# Reading an antibody interface with YcnE, variant by variant

The target is YcnE, a putative monooxygenase from Bacillota. Its site is a mostly helical surface formed by two separate stretches of the chain.

Target sequence: MKTKENLLLNVTYTTKPGKRTEFIKTLTQLGVVEQSKQESGNIRYDYFYPLNSDDQLYLVEIWEDSKALALHTQTEHYKQLQSCKNEYLMHTQIEKFYICTTQ

Starting antibody Fv: VH: QVQLVQSGAEVKKPGASVKVSCKASGYDFEFYLIHWVRQAPGQGLEWVGWIYPHLGNTFYAQKFRGRVTMTRDTSISTAYMELSRLRSDDTAVYYCARPFGVIPSGVFVLGPWGRGTLVTVSS VL: QAVLTQPPSVSGAPGQRVTISCTGSSSKGRGFYGIHWYQQLPGTAPKLLIYEDNKRPSGVPDRFSGSKSGTSASLAITGLQAEDEADYYCQSREISSYNVVFGGGTQLTVL

The two are predicted to dock like this:
């Protein structure tokens, strides 16, 4: 059975103490934010601060389908991000959903 | 005041290597990319690559992969570009440049530039 | 293979308006990020004139302006002055690419 669905990822990064600002600077300088938003299969790629934590960063990703997400993992900006995560992060939690849009 | 001070002119023979330095002052060196751009005599600008000093990671233009190595020493706020197996067509002024700003679109806009380092490759 | 194409030269008399074009092409069919312009006076490093198509950094006179339509961009210089005689480069990169691309440069002569 084929489902016509977008892929939603809710990512929670737990940073090492005091490292969140550096992580954001690095994401910016490596072009991760801007370049991910410009990928043809990307619908959303946005980072958010939680109101009650100094050591967490939320990322909401929406991709057209799983093929679009797979192409994202092949990009240079994705590879640059993956190579530096251990410098900043203690934990990554990912919640994955298939979503259907309505009008 | 942001300054990028580059090492002096170099004369090299074909097959040798050259290492150009770029010393930064007036900003937080670790958290800005350093771009390297060259210009052959009478020619246009050609991008070589970038280094992110905080982590030391790099990205090179395909033409230079395998011959260029970019490094840094954060204790002295200095970036380096080394080019190996030099050819006569590597004769150029080599510039370092910093991004104009910290906004996402500004990191690939080249703001302050060094004065350049002339590298001459002749037999 | 992303390419930015500029005319090799343009000329104008003092007080006139000149434009310099920059047209992007790519074999992969991707778009480009914004277009940036640099002025290079003889014997000096390039200097940023215009960024993100039409924005001027502090200290650049408003007689320099930029525009973009599709993959074509234009730098306009009004009230042309002798000190504007220089080489001008456009710069961009393809979407999702780290590769910075410069145009071939345009030599402006003030007659």
């Amino acid at each position: 059975m084929k489902t016509k669905e977008n892929l939603l990822l809710n990512v929670t990064y737990t940073t090492k103490p005091g490292k969140r600002t550096e992580f954001i600077k690095t994401l910016t300088q490596l072009g991760v934010v801007e370049q991910s938003k410009q990928e043809s299969g990307n619908i959303r790629y946005d980072y958010f601060y939680p109101l009650n934590s100094d050591d967490q960063l939320y990322l909401v990703e929406i991709w057209e389908d799983s093929k679009a997400l797979a192409l994202h993992t092949q990009t240079e900006h994705y590879k640059q991000l993956q190579s530096c995560k251990n410098e900043y992060l203690m934990h990554t939690q990912i919640e994955k959903f298939y979503i259907c849009t309505t009008q | 005041q942001v300054q990028l001070v580059q090492s002096g002119a170099e004369v090299k023979k074909p097959g040798a290597s050259v290492k150009v330095s770029c010393k930064a002052s007036g900003y937080d060196f670790e958290f800005y990319l350093i771009h390297w751009v060259r210009q052959a005599p009478g020619q246009g600008l050609e991008w070589v690559g970038w280094i992110y000093p905080h982590l030391g990671n790099t990205f090179y233009a395909q033409k230079f992969r395998g011959r260029v190595t970019m490094t840094r020493d954060t204790s002295i706020s200095t970036a380096y570009m080394e080019l190996s197996r030099l050819r006569s067509d590597d004769t150029a002024v080599y510039y370092c440049a910093r991004p104009f700003g910290v906004i996402p679109s500004g990191v690939f806009v080249l703001g302050p530039w060094g004065r350049g380092t002339l590298v001459t490759v002749s037999s | 293979q992303a390419v930015l194409t500029q005319p090799p030269s343009v000329s104008g008399a003092p007080g006139q308006r000149v434009t310099i074009s920059c047209t992007g092409s790519s074999s992969k069919g991707r778009g480009f990020y914004g277009i940036h312009w640099y002025q290079q006076l003889p014997g000096t490093a390039p200097k940023l004139l215009i960024y993100e198509d039409n924005k001027r950094p502090s200290g650049v006179p408003d007689r320099f302006s930029g525009s973009k339509s599709g993959t074509s961009a234009s730098l306009a210089i009004t009230g042309l002055q002798a000190e504007d005689e220089a080489d001008y480069y456009c710069q961009s990169r393809e979407i999702s690419s780290y590769n910075v691309v410069f145009g071939g440069g345009t030599q402006l002569t003030v007659l």

All structures here are modeled, so read every effect on binding as a prediction rather than a measurement. Numbering is sequential along each chain. Antibody residues carry VH or VL, and unprefixed residues belong to the target. Each variant is built on and compared with the current lead, initially the starting Fv.

## VH F31K+L33Y+H54R

VH F31 rests against E22 and K25, VH L33 touches Q29 and hydrogen-bonds to it through the backbone, and VH H54 hydrogen-bonds to Y88. How would binding shift with all three replaced?

Prediction: It would likely weaken greatly. No reliable bound arrangement emerges. Lost aromatic packing may contribute, but no single mutation can be blamed.

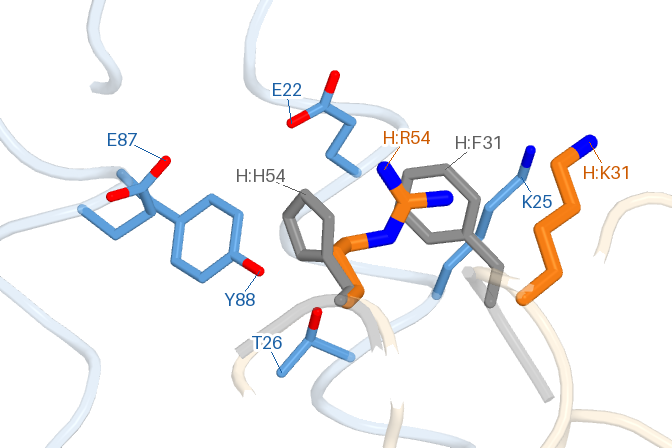
VH H54R and VH F31K overlaid on the lead's pose near E22, K25 and Y88, with old side chains gray, new ones orange and target residues blue. Only one of the repeated predictions is pictured each time, with dashes for its possible hydrogen bonds; the text follows the consensus of the predictions, so the two can differ.

## VH Y52H+L55N + VL Y98T

VH Y52 hydrogen-bonds to T26, and VH L55 lies against C84, E87 and Y88. VL Y98 spans both stretches and hydrogen-bonds to the L30 backbone. What do these mutations do to the strength of the complex?

Prediction: They weaken it sharply. The Fv cannot be placed with confidence, plausibly because smaller or more polar side chains cover the helices poorly.

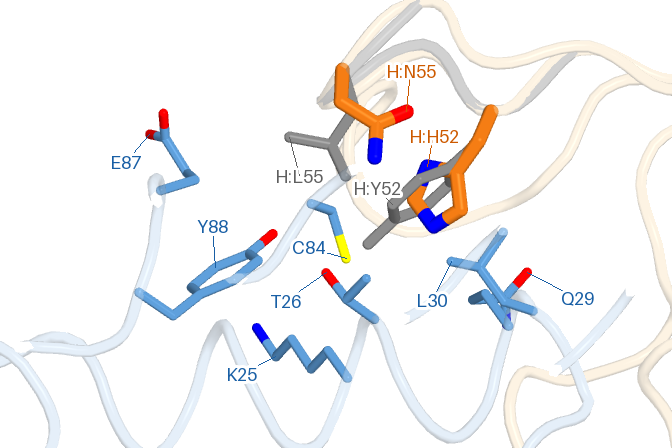
VH Y52H and VH L55N overlaid on the lead's pose near T26, L30, C84 and Y88.

## VH N57S

In CDR-H2, VH N57 hydrogen-bonds to Q80. How would you characterize binding with serine here?

Prediction: Essentially unchanged. Serine only grazes L30 and Q80, and the VH T58 backbone bond to Q80 also disappears, suggesting that both bonds are dispensable.

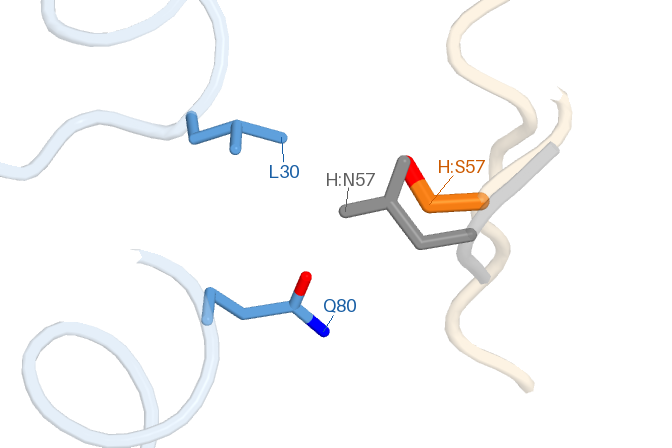
VH N57S beside L30 and Q80.

## VH H54Y+L55R

VH H54 and VH L55 both meet Y88, with the leucine also covering C84 and E87. Which binds more strongly, this variant or the current lead?

Prediction: The lead, by a wide margin. The variant's placement is uncertain. Arginine may fit poorly where leucine packed, though the tyrosine could also be responsible.

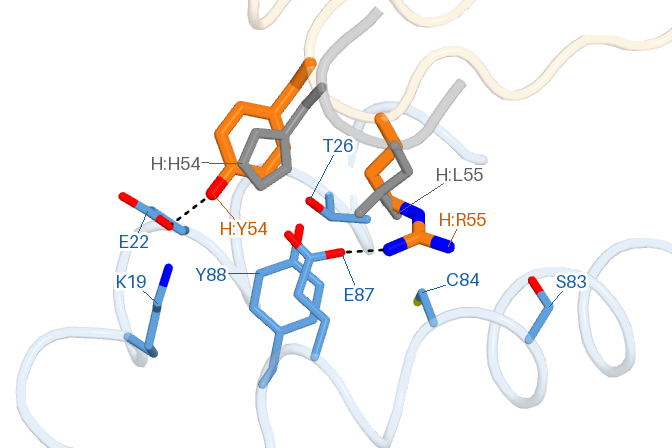
VH H54Y+L55R near E22, C84, E87 and Y88.

## VH Y52K

Besides bonding to T26, VH Y52 lays its ring against T26, Q29 and L30. How would binding shift with lysine instead?

Prediction: It would probably weaken severely. This mutation alone leaves no dependable pose, likely because a flexible, charged chain cannot replace a flat ring with a well-placed hydroxyl.

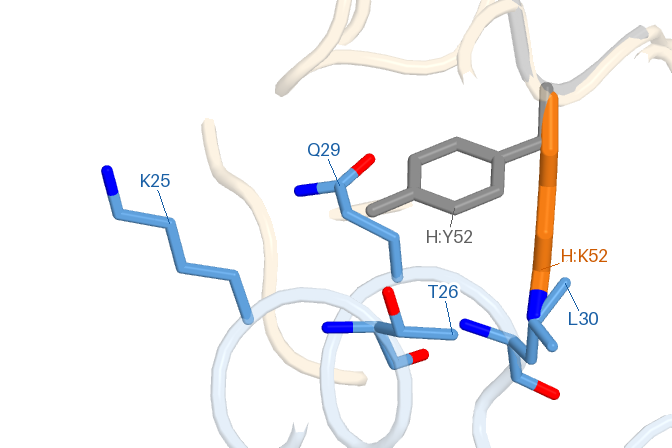
VH Y52K overlaid on the lead's pose near T26, Q29 and L30.

## VL S96A

VL S96, in CDR-L3, brushes Q35, Q38, E39 and H77. What does alanine do to the strength of the complex?

Prediction: It strengthens it, and the variant becomes the current lead. Alanine makes only light contact, while VH N57 gains a hydrogen bond to S83. The local contacts do not explain the gain.

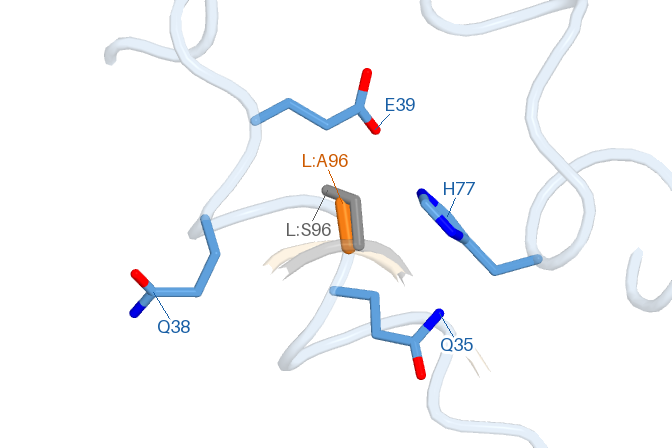
VL S96A among Q35, Q38, E39 and H77.

## VH W50L

VH W50 presses against L30 and Q80, bridging the two stretches. What binding outcome would you expect from leucine?

Prediction: Heavily impaired binding. No convincing complex forms in the model. Leucine is hydrophobic too, so the indole's size and shape probably matter.

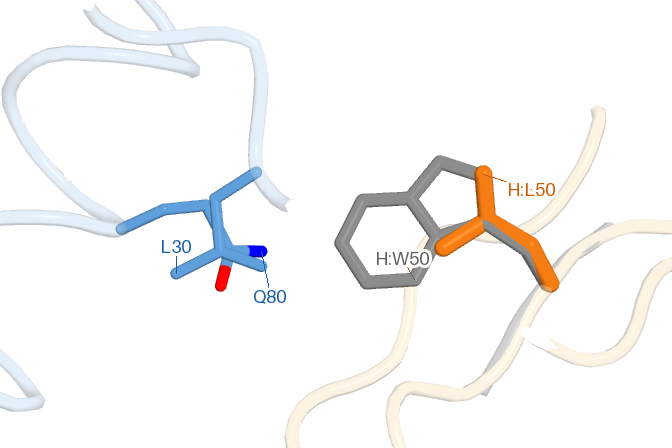
VH W50L overlaid on the lead's pose near L30 and Q80.

## VH Y32E

VH Y32, in CDR-H1, just reaches Q29. How does glutamate here rank against the current lead?

Prediction: They look equivalent, and the lead stays. Glutamate settles against Q29 while VH V107 loses its packing with T28, possibly an even trade.

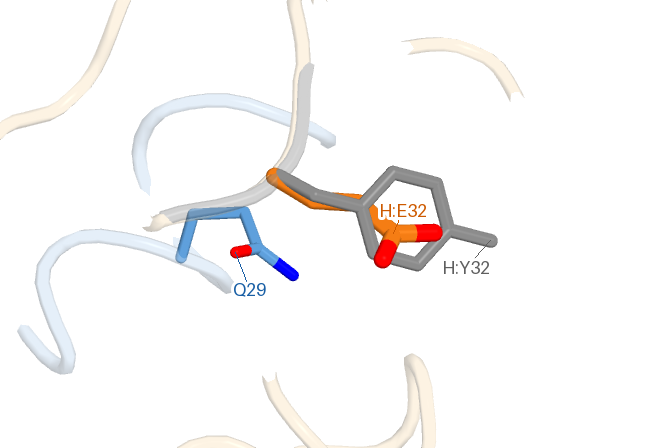
VH Y32E beside Q29.

## VH T58S

VH T58 hydrogen-bonds to Q80 through its backbone. How would binding shift with serine?

Prediction: It would probably not shift. Serine only skims Q80, and VH N57 loses its bond to S83. These polar contacts again seem to contribute little.

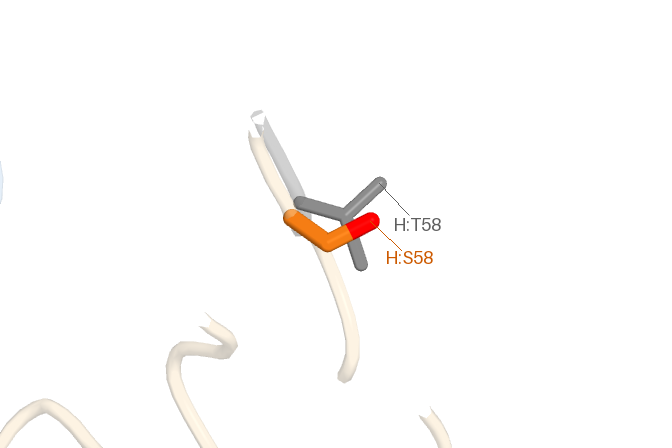
A close-up of VH T58S.

## VH H54K

VH H54 offers Y88 a hydrogen bond. What does lysine do to the strength of the complex?

Prediction: Nothing notable, so the lead stays. Lysine forms a salt bridge with E22, and VL A96 gains packing against E39. Repulsion from the target's nearby K19 may offset the benefit.

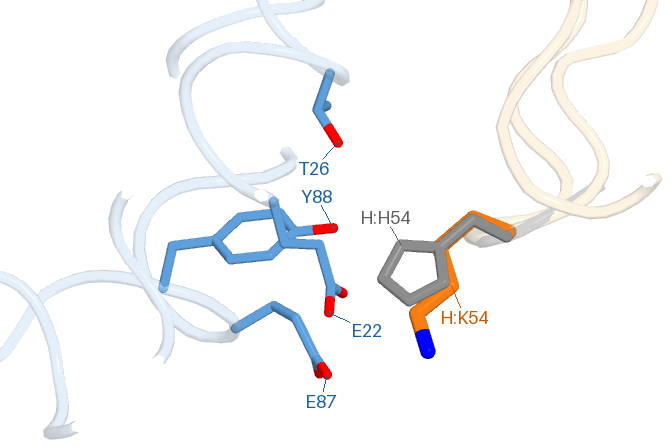
VH H54K near E22, T26, E87 and Y88.

## VH F59Y

VH F59, in CDR-H2, leans on E76. How would you characterize binding once its ring carries a hydroxyl?

Prediction: Impaired. Tyrosine still meets E76, but VH W50 loses its packing with Q80, and the bonds from VH N57 to S83 and VH T58 to Q80 vanish. Losing those bonds was tolerated earlier, so disturbed packing seems the likelier cause.

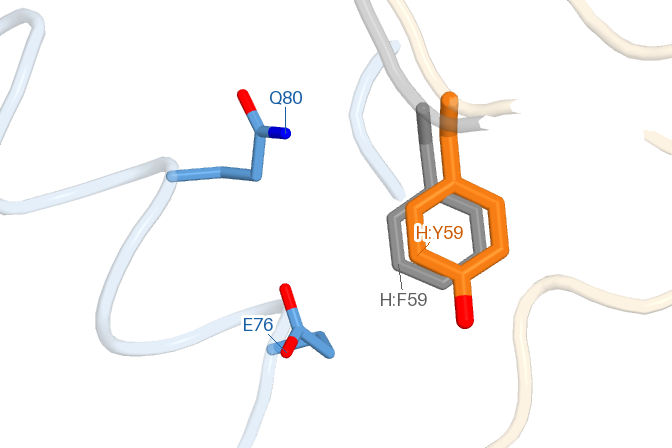
VH F59Y beside E76 and Q80.

## VH I103N+V107Y

In CDR-H3, VH I103 grazes T28, while VH V107 nestles against T28 and Q29. Which binds more strongly, the variant or the current lead?

Prediction: The lead. Asparagine makes no lasting contact, and tyrosine meets G31. VH H54 gains contact with E22, but VH L33 loses its Q29 bond, VH P104 its T28 packing and VL Y33 its E34 packing. The bulkier ring may displace the loop, though the mutations are not separated.

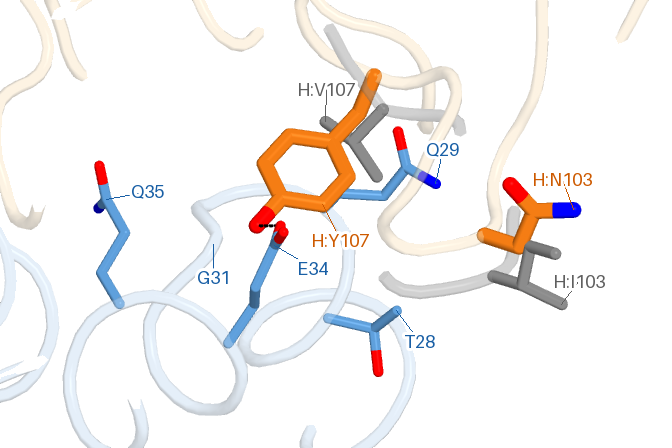
VH I103N+V107Y near T28, Q29, G31 and E34.

## VL Y33R

VL Y33, in CDR-L1, lies against E34 and Q38. How would binding shift with arginine?

Prediction: It would likely weaken. Arginine keeps the Q38 contact and forms a salt bridge with E34. Since VL R93 already pairs with E34, another positive charge may not repay the loss of the ring.

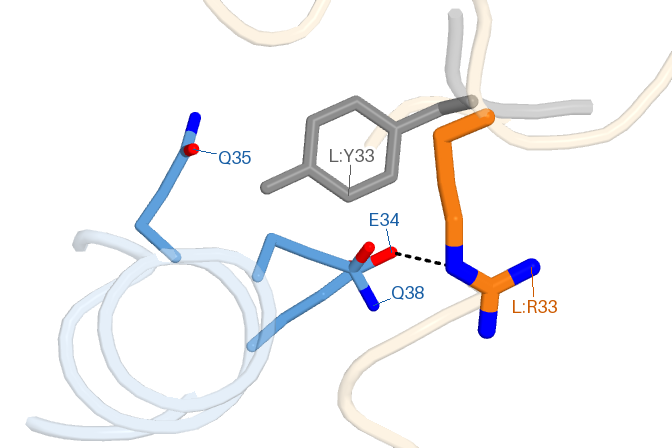
VL Y33R near E34, Q35 and Q38.

## VH Y32L+H54K + VL I95A

VH Y32 brushes Q29, VH H54 bonds to Y88, and VL I95 rests on Q38. What does this combination do to the strength of the complex?

Prediction: It strengthens it, and all three mutations join the current lead. VH K54 pairs with E22, while VH L32 grazes Q29 and VL A95 grazes Q38. VL R93 and the VL A96 backbone now hydrogen-bond to Q38, and VL A96 packs against E39. Meanwhile, E34 loses its VL R93 salt bridge and VL Y33 packing.

The smaller alanine may let CDR-L3 settle around Q38. VH H54K alone looked neutral, so the gain probably involves at least one of its companions.

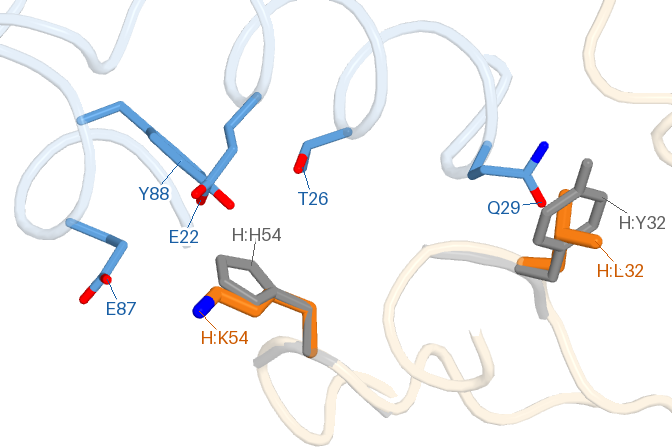
VH H54K and VH Y32L near E22, Q29 and Y88.

## VH L110F + VL K28N

Neither VH L110, in CDR-H3, nor VL K28, in CDR-L1, touches the target consistently. What binding outcome would you expect from changing both?

Prediction: Improved binding, and both mutations are kept. Neither new residue makes steady contact, and VL R93 loses its hydrogen bond to Q35. The contacts offer no explanation, though an effect on loop shape is possible.

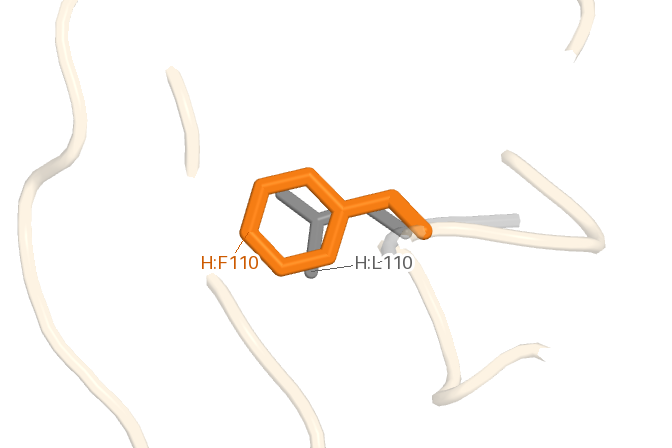
A close-up of VH L110F.

## The resulting design and what YcnE favors

The best design carries VH Y32L+H54K+L110F and VL K28N+I95A+S96A. It is predicted to bind far better than the starting Fv, with a confidently modeled interface.

Final sequence: VH: QVQLVQSGAEVKKPGASVKVSCKASGYDFEFLLIHWVRQAPGQGLEWVGWIYPKLGNTFYAQKFRGRVTMTRDTSISTAYMELSRLRSDDTAVYYCARPFGVIPSGVFVFGPWGRGTLVTVSS VL: QAVLTQPPSVSGAPGQRVTISCTGSSSNGRGFYGIHWYQQLPGTAPKLLIYEDNKRPSGVPDRFSGSKSGTSASLAITGLQAEDEADYYCQSREAASYNVVFGGGTQLTVL

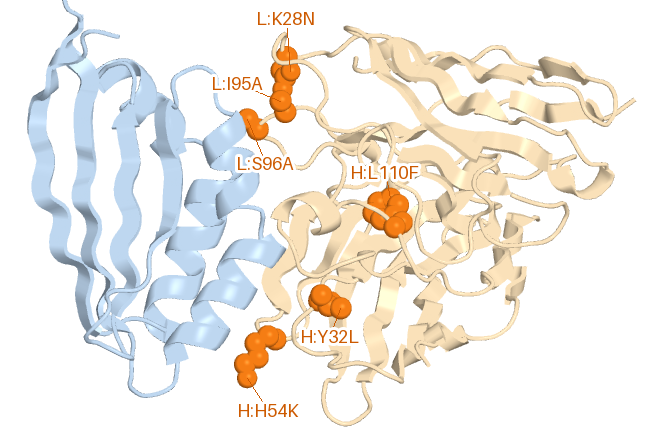
The whole final complex, with the target pale blue, the binder pale orange and side chains that differ from the start as orange spheres.

The predictions favor large aromatics around L30: VH W50 and VH Y52, each supported by a single mutation, and VL Y98, supported by its broad contacts and a combined change. They also favor phenylalanine at VH 59 beside E76 and tyrosine at VL 33 beside Q38.

Nonpolar packing from VH F31, VH L33, VH L55, VH P104 and VH V107 appears worth keeping, although none is tested alone. The favored combination includes alanines at VL 95 and VL 96 near Q38 and E39, with lysine at VH 54 facing E22. VH 32, VH 57 and VH 58 look more tolerant, and loop residues outside the contact surface can matter too.

The predictions argue against shrinking the central rings, trading packing aromatics for charges and, less certainly, adding bulk at VH 107. At this site, a new salt bridge alone does not improve predicted binding.